Researcher: A phenylalanine on one of the target's helices sits among side chains from different parts of the binder, with histidines and a tyrosine-bearing loop completing the site. The target is a DUF952 domain-containing protein from the Terrabacteria group, and the binder is a 70-residue minibinder.

The target sequence is MKLTRTIFHITTRREWERALGQREYRAQSLEREGFIHCSTPSQILAVAEAFFSGHRGLVLLCIDPARLTSPLFYEGPEDYSYGYFPHVYGPVNLEAVSAVLPFDPGPDGRFHLPEGVPK

The starting binder is MEELSAFQVLIIYLYDLLRAARKRGDSPEEVLEQVIEFLEEAQESSGPFQNEEQYQEFLKIVRDYFASQQ

Co-folded model of the target and the binder:
Amino acid sequence: MKLTRTIFHITTRREWERALGQREYRAQSLEREGFIHCSTPSQILAVAEAFFSGHRGLVLLCIDPARLTSPLFYEGPEDYSYGYFPHVYGPVNLEAVSAVLPFDPGPDGRFHLPEGVPK
Amino acid sequence: MEELSAFQVLIIYLYDLLRAARKRGDSPEEVLEQVIEFLEEAQESSGPFQNEEQYQEFLKIVRDYFASQQ
């Protein structure tokens, strides 16, 4: 059976540690927008540049979509055609997080996919 | 359009924010506050606009949203 590709979510180490205590991960967007913003491999670096440039203490949550218990939809505006983004409509159960990788900018100030990203 | 830019991500996220606000039926004042907060978060990162054209594109999307309300 073909599984869907890993999706990503950027958060802080502090927020991830909170999720470990709570036994699930919640982002602020869940309350405000009803879903957690995630990214495909081709989207994640642009997202990092847009919202996380200059920030440190970041981790990359690598999420296996087949193990999510919350609904996943790929969504985007019809009249702004830059691809659909994965949106998780609920908390991320910890079993779906296959890796948690450091994700600070490199020495050049730019983000790069870290080693250890699941395929 | 094979390479996604940071500005394009910002615009996509703006559309997501406005769509969610419409679904909730947020007041114009609540939507404006959310847009301002969104801009402040993006500005903390890299600044949202590299040129006047990007700024005007952002403004058009926001103006069109409010024009579509009564």

How do they fit together?

Modeller: All the structures and effects here are computed predictions, with no binding measured. The binder's first helix lies across that phenylalanine, the target's Phe51, and also meets its His37, Tyr80, Tyr82 and Phe85. The second helix and the loop after it add further contacts. Every substitution is in the binder, and each candidate is compared with the parent sequence, the best design up to that point.

Researcher: What does Ser45Met do in that loop?

Modeller: It is expected to reduce affinity. The binder's serine hydrogen-bonds to the target backbone at Glu49, Ala50, Phe52 and Ser53. Methionine has no hydroxyl to make those bonds and only grazes the target's Phe51, Ser53 and His55, which probably explains the loss.

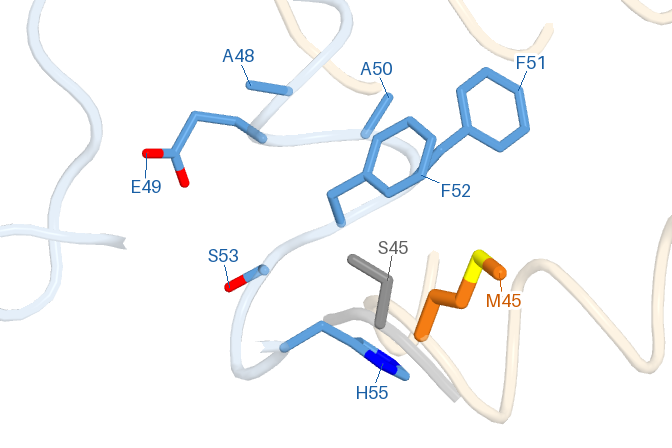
Ser45Met beside the target's Ala48 to Ser53 and His55, with the old side chain gray, the new one orange and target residues blue. The close-ups each come from a single predicted structure, whose polar contacts are dashed; the text counts only contacts that most of the models share.

Researcher: And Ile11Pro, in the first helix?

Modeller: A large reduction in affinity is expected. Isoleucine rests against the target's Tyr80, whereas with proline the model cannot place the binder reliably. Proline lacks a backbone amide hydrogen, so it may disrupt the helix that supplies much of the interface.

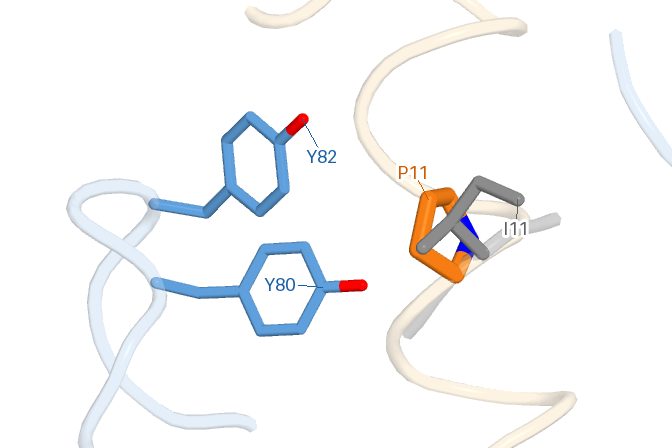
Ile11Pro with the target's Tyr80 and Tyr82.

Researcher: How does Tyr15Gln fare?

Modeller: Affinity is expected to stay about the same. The binder's tyrosine lies against the target's Pro77 and Tyr80, and glutamine keeps only Pro77. The binder's Glu57 loses its hydrogen bond to Tyr80, while its Glu2 and Gln8 gain bonds to the target's Tyr82, perhaps compensating. The parent sequence stays.

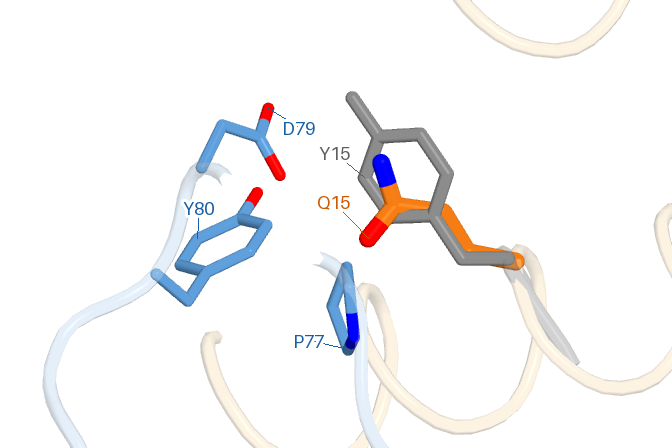
Tyr15Gln with the target's Pro77, Asp79 and Tyr80.

Researcher: What about Glu2Arg, near the N-terminus?

Modeller: This substitution is expected to enhance affinity, and it joins the parent sequence. Neither side chain contacts the target consistently, and the binder's Ser45 and Glu57 each lose a hydrogen bond, so the contacts do not explain the gain. Reversing a charge on this acidic binder could improve the longer-range electrostatics, but that is conjecture.

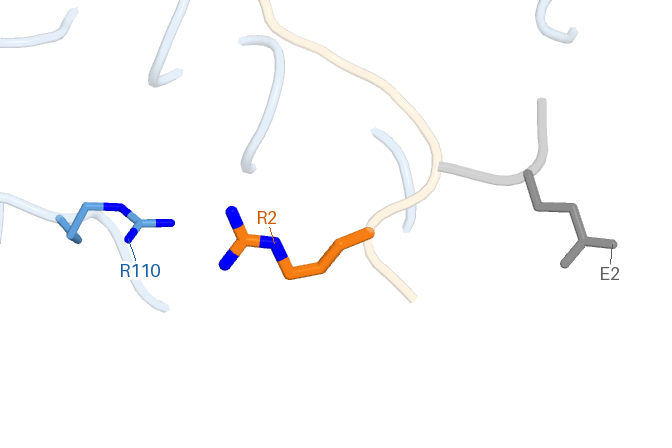
Glu2Arg with the target's Arg110, the old binder laid onto the new pose.

Researcher: What happens with Ile12Leu?

Modeller: It is expected to reduce affinity sharply. Both side chains nestle against the target's Pro77, Tyr80 and Phe85, and the binder's Ser45 even gains backbone hydrogen bonds, so the contacts offer no explanation. Isoleucine branches closer to the backbone than leucine, and that shape may fit better among these rings.

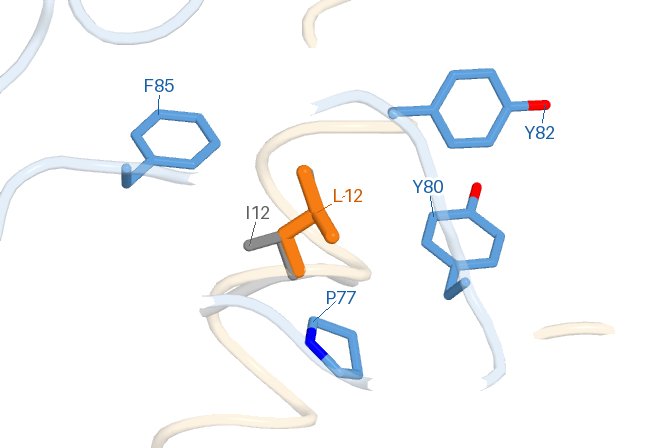
Ile12Leu with the target's Pro77, Tyr80, Tyr82 and Phe85.

Researcher: And Leu10Glu, in the same helix?

Modeller: Reduced affinity is expected. Leucine leans on the target's Phe51. Glutamate still touches that ring and reaches the target's Ala50, but the binder's Val9 loses contact with Phe51. A carboxylate prefers water or a polar partner, so it is probably a poor match for this nonpolar patch.

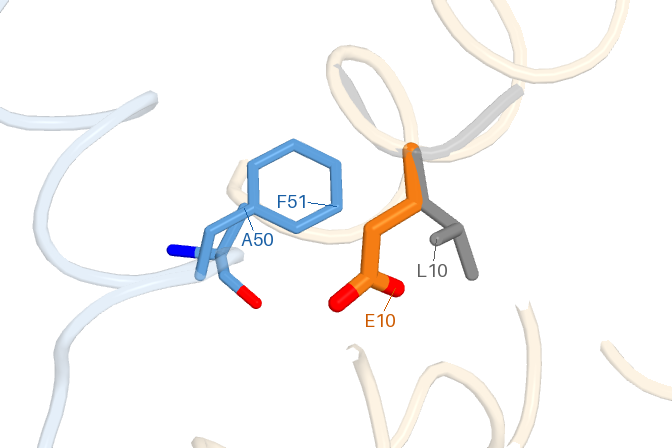
Leu10Glu with the target's Ala50 and Phe51.

Researcher: What is the prediction for Leu4Arg, just before the first helix?

Modeller: Affinity is expected to fall steeply. Leucine tucks in among the target's Gln43, Ala46, Tyr82 and Phe85, while arginine finds no lasting contact. The binder's Val9 also loses Phe51, although its Ile12 picks up Tyr82. Leucine seems to be a hydrophobic anchor that a long, charged side chain cannot replace.

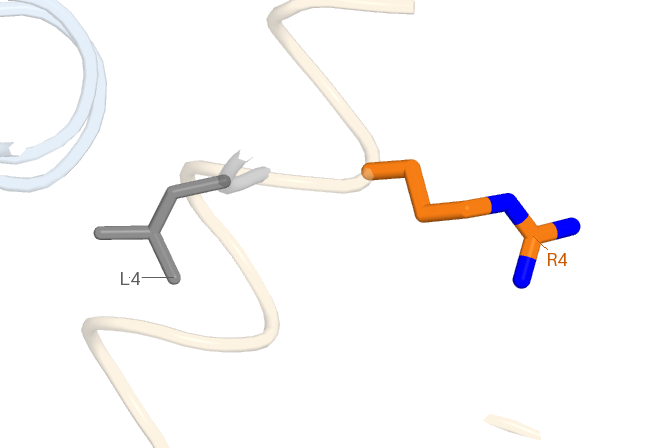
Leu4Arg, with the old binder laid onto the new pose and no target residue close enough to draw.

Researcher: How about Phe7Met?

Modeller: That candidate is expected to reduce affinity. Phenylalanine only brushes the target's Tyr80, and methionine makes no consistent contact. The binder's Tyr15 also loses Tyr80 and its Ser45 loses contact with Ser53, though Gln8 and Ser45 gain hydrogen bonds. The ring may help position its neighbours, but these mixed changes leave the cause unclear.

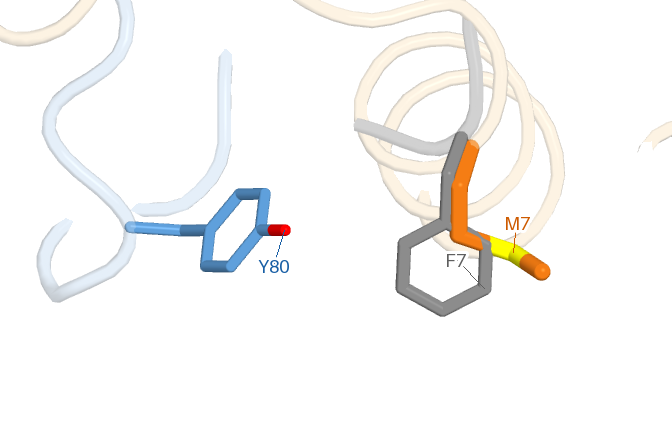
Phe7Met with the target's Tyr80.

Researcher: Back in the loop, what does Ser45His do?

Modeller: The expected effect is reduced affinity. In this parent sequence, serine bonds to the backbone of the target's Ala50 and touches Phe51, Phe52 and Ser53. Histidine keeps Phe51 and hydrogen-bonds to the target's His55, but gives up the rest. That new bond apparently cannot make up for serine's close fit against the backbone.

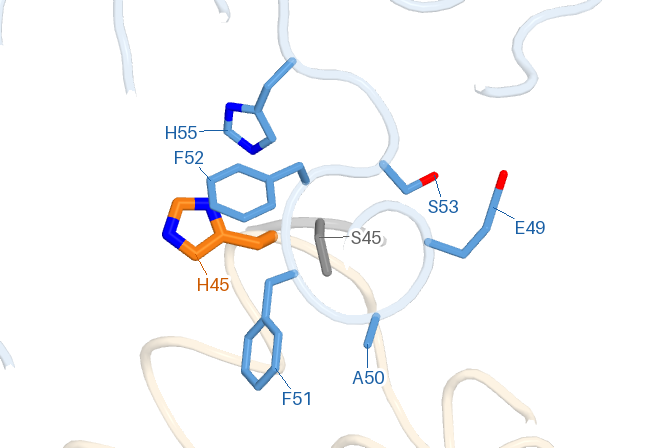
Ser45His with the target's Glu49 to Ser53 and His55.

Researcher: And Ile11Asn?

Modeller: Little change in affinity is expected, so it is not carried forward. Asparagine keeps isoleucine's contact with the target's Tyr80 and adds a hydrogen bond, as does the binder's Glu57. Meanwhile, the binder's Tyr13 and Ser45 lose some contacts. Position 11 tolerates this polar residue, which supports a backbone explanation for the proline result.

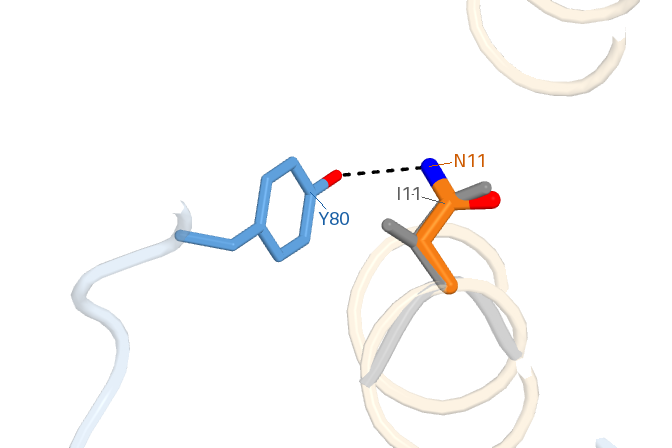
Ile11Asn with the target's Tyr80.

Researcher: Where does Tyr15Asn come out?

Modeller: It is expected to reduce affinity. Asparagine loses both of tyrosine's target partners, Pro77 and Tyr80, and new contacts between the binder's N-terminal region and the target's Tyr82 do not offset that. Glutamine, one carbon longer, still reached Pro77 in the earlier parent sequence, so reach may matter more here than an aromatic ring.

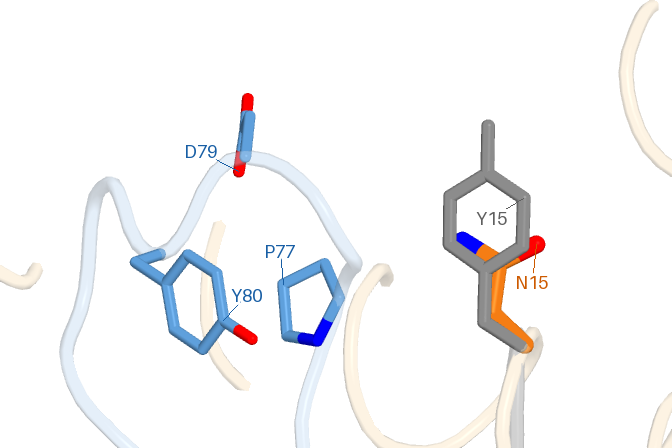
Tyr15Asn with the target's Pro77, Asp79 and Tyr80.

Researcher: What of Gln8Asp?

Modeller: Expected affinity is essentially unchanged, and the parent sequence stands. Like glutamine, aspartate sits against the target's Tyr80 and Tyr82, and it adds a hydrogen bond to Tyr80. The binder's Arg2 also bonds to Tyr82. Tyrosine hydroxyls can partner either an amide or a carboxylate, which may be why both residues suit this position.

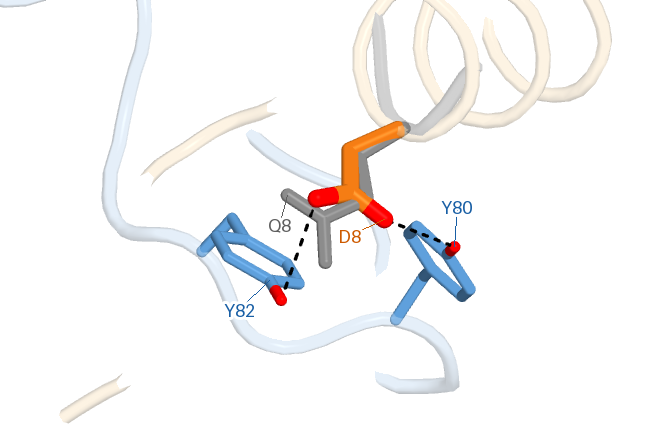
Gln8Asp with the target's Tyr80 and Tyr82.

Researcher: In the second helix, what does Glu41Leu do?

Modeller: It is expected to leave affinity much as it is. Glutamate forms a salt bridge with the target's Arg32, and leucine has no stable target contact. The bridge seems to contribute little, perhaps because water competes for the charges or because the binder's Glu37 also pairs with that arginine.

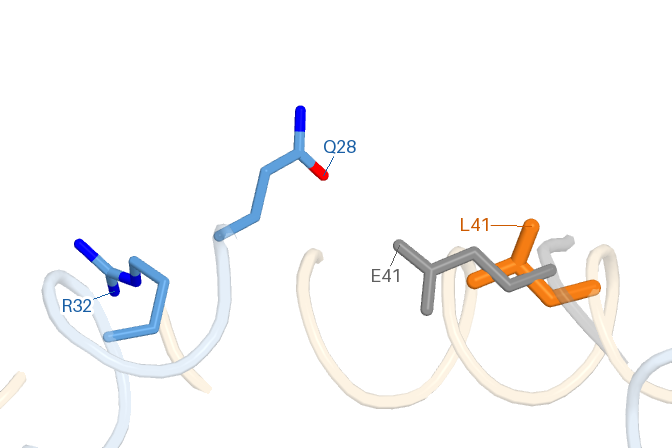
Glu41Leu with the target's Gln28 and Arg32.

Researcher: And Glu37Ile, with Glu41 retained?

Modeller: No appreciable shift in affinity is expected here either, so neither substitution is kept. Isoleucine gives up glutamate's salt bridge to the target's Arg32 and its hydrogen bond to Gln28. Elsewhere, the binder's Arg19 gains a salt bridge with the target's Glu75. Each glutamate appears dispensable alone, but removing both is untested.

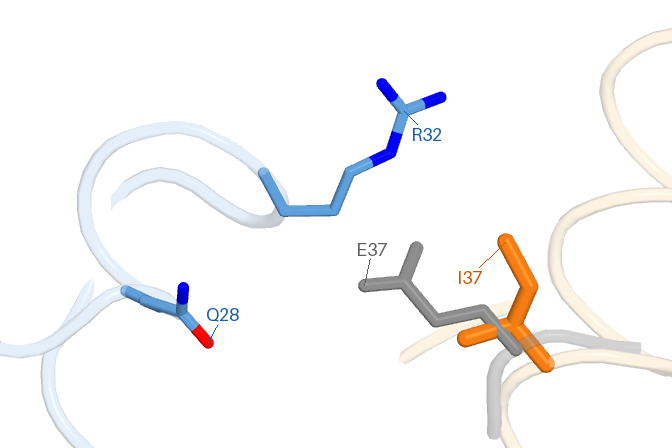
Glu37Ile with the target's Gln28 and Arg32.

Researcher: How does Phe38Leu compare?

Modeller: It is expected to enhance affinity greatly, and the candidate becomes the parent sequence. Both side chains meet the target's Phe51, but with leucine the binder's Glu41 reaches that ring too. The binder's Gln8 bonds to the target's Tyr82 and its Arg19 pairs with Glu75, while its Tyr13 loses Phe85. The smaller side chain may let the helices settle more snugly around Phe51.

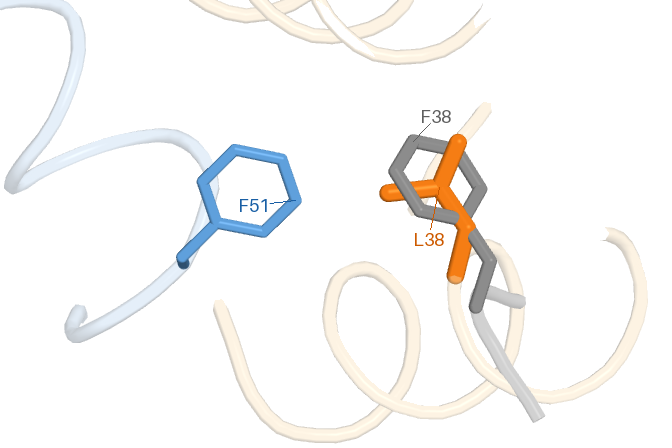
Phe38Leu with the target's Phe51.

Researcher: What does Ser45Leu do on that background?

Modeller: A large loss of affinity is expected. Serine now hydrogen-bonds along the target backbone from Glu49 to Ser53, whereas leucine touches only the target's His55. The binder's Ser46 picks up a bond to Ala50, but its Tyr15, Glu41 and Glu44 lose contacts. A bulky side chain without a hydroxyl probably shifts the loop out of place.

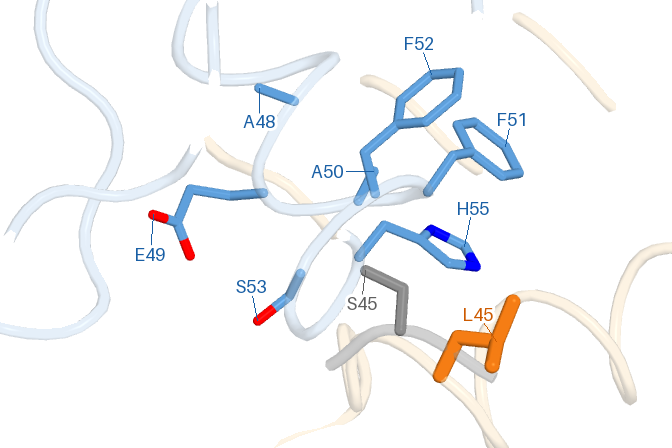
Ser45Leu with the target's Ala48 to Ser53 and His55.

Researcher: And Gly47Asn, further along the loop?

Modeller: Affinity is expected to drop. Neither residue holds a contact with the target, and the only difference is that the binder's Ala42 reaches the target's Phe51, which does not explain the result. Glycine allows backbone angles that are harder for other residues, so the loop may depend on its flexibility.

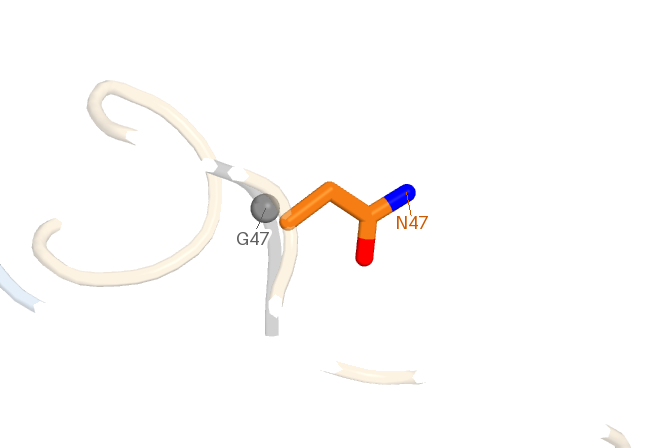
Gly47Asn, with no target residue close enough to draw.

Researcher: What about Ser45Ala?

Modeller: It is expected to reduce affinity substantially. Alanine still fits against the target's Phe51, Phe52 and Ser53, but serine's hydrogen bonds to the backbone disappear. The binder's Ile12 and Tyr15 also lose the target's Tyr80. Since alanine is serine without its hydroxyl, small size alone seems insufficient. The loss of those backbone bonds is common to all the replacements tried here.

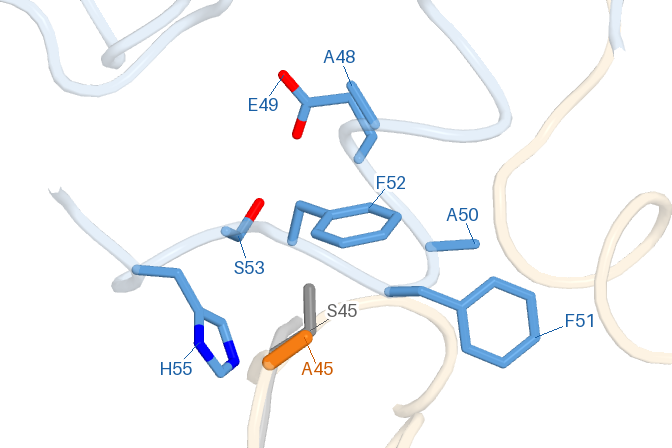
Ser45Ala with the target's Ala48 to Ser53 and His55.

Researcher: Which design is best overall?

Modeller: Glu2Arg/Phe38Leu is expected to enhance affinity greatly over the starting binder, and its interface is predicted with confidence.

Its sequence is MRELSAFQVLIIYLYDLLRAARKRGDSPEEVLEQVIELLEEAQESSGPFQNEEQYQEFLKIVRDYFASQQ

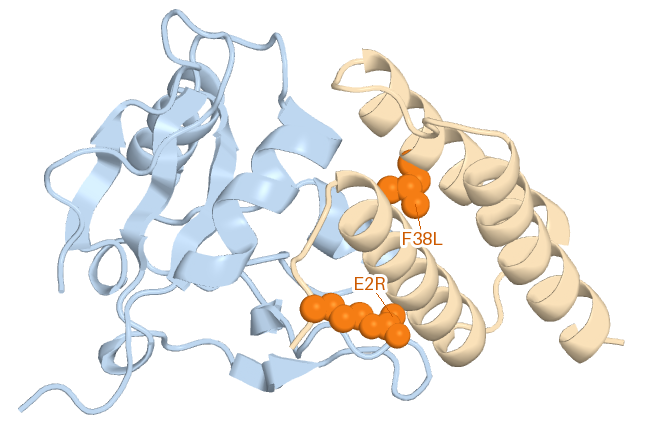
The whole final complex, with the target pale blue, the binder pale orange and the substituted side chains Arg2 and Leu38 as orange spheres.

Researcher: So what does this target want from a binder?

Modeller: The predictions favor nonpolar side chains of the right shape. On the binder, that means leucine at 4 beside the target's Ala46 and Phe85, isoleucine at 12 against its Tyr80 and Phe85, and leucines at 10 and 38 against its Phe51. They also favor serine at 45, bonding to the target backbone from Glu49 to Ser53, and a side chain at 15 long enough to reach the target's Pro77. The binder's Arg2, Phe7 and Gly47 are preferred for less clear reasons.

Binder positions 8 and 11 tolerate the polar substitutions tried, and either Glu37 or Glu41 can be spared. The binder's Val9, Tyr13 and Asp16 also sit in the interface, with Asp16 bonding to the target's His87, but their importance is untested. The predictions argue against proline within the first helix, a charged residue at 4 or 10, leucine at 12, and replacing the serine at 45.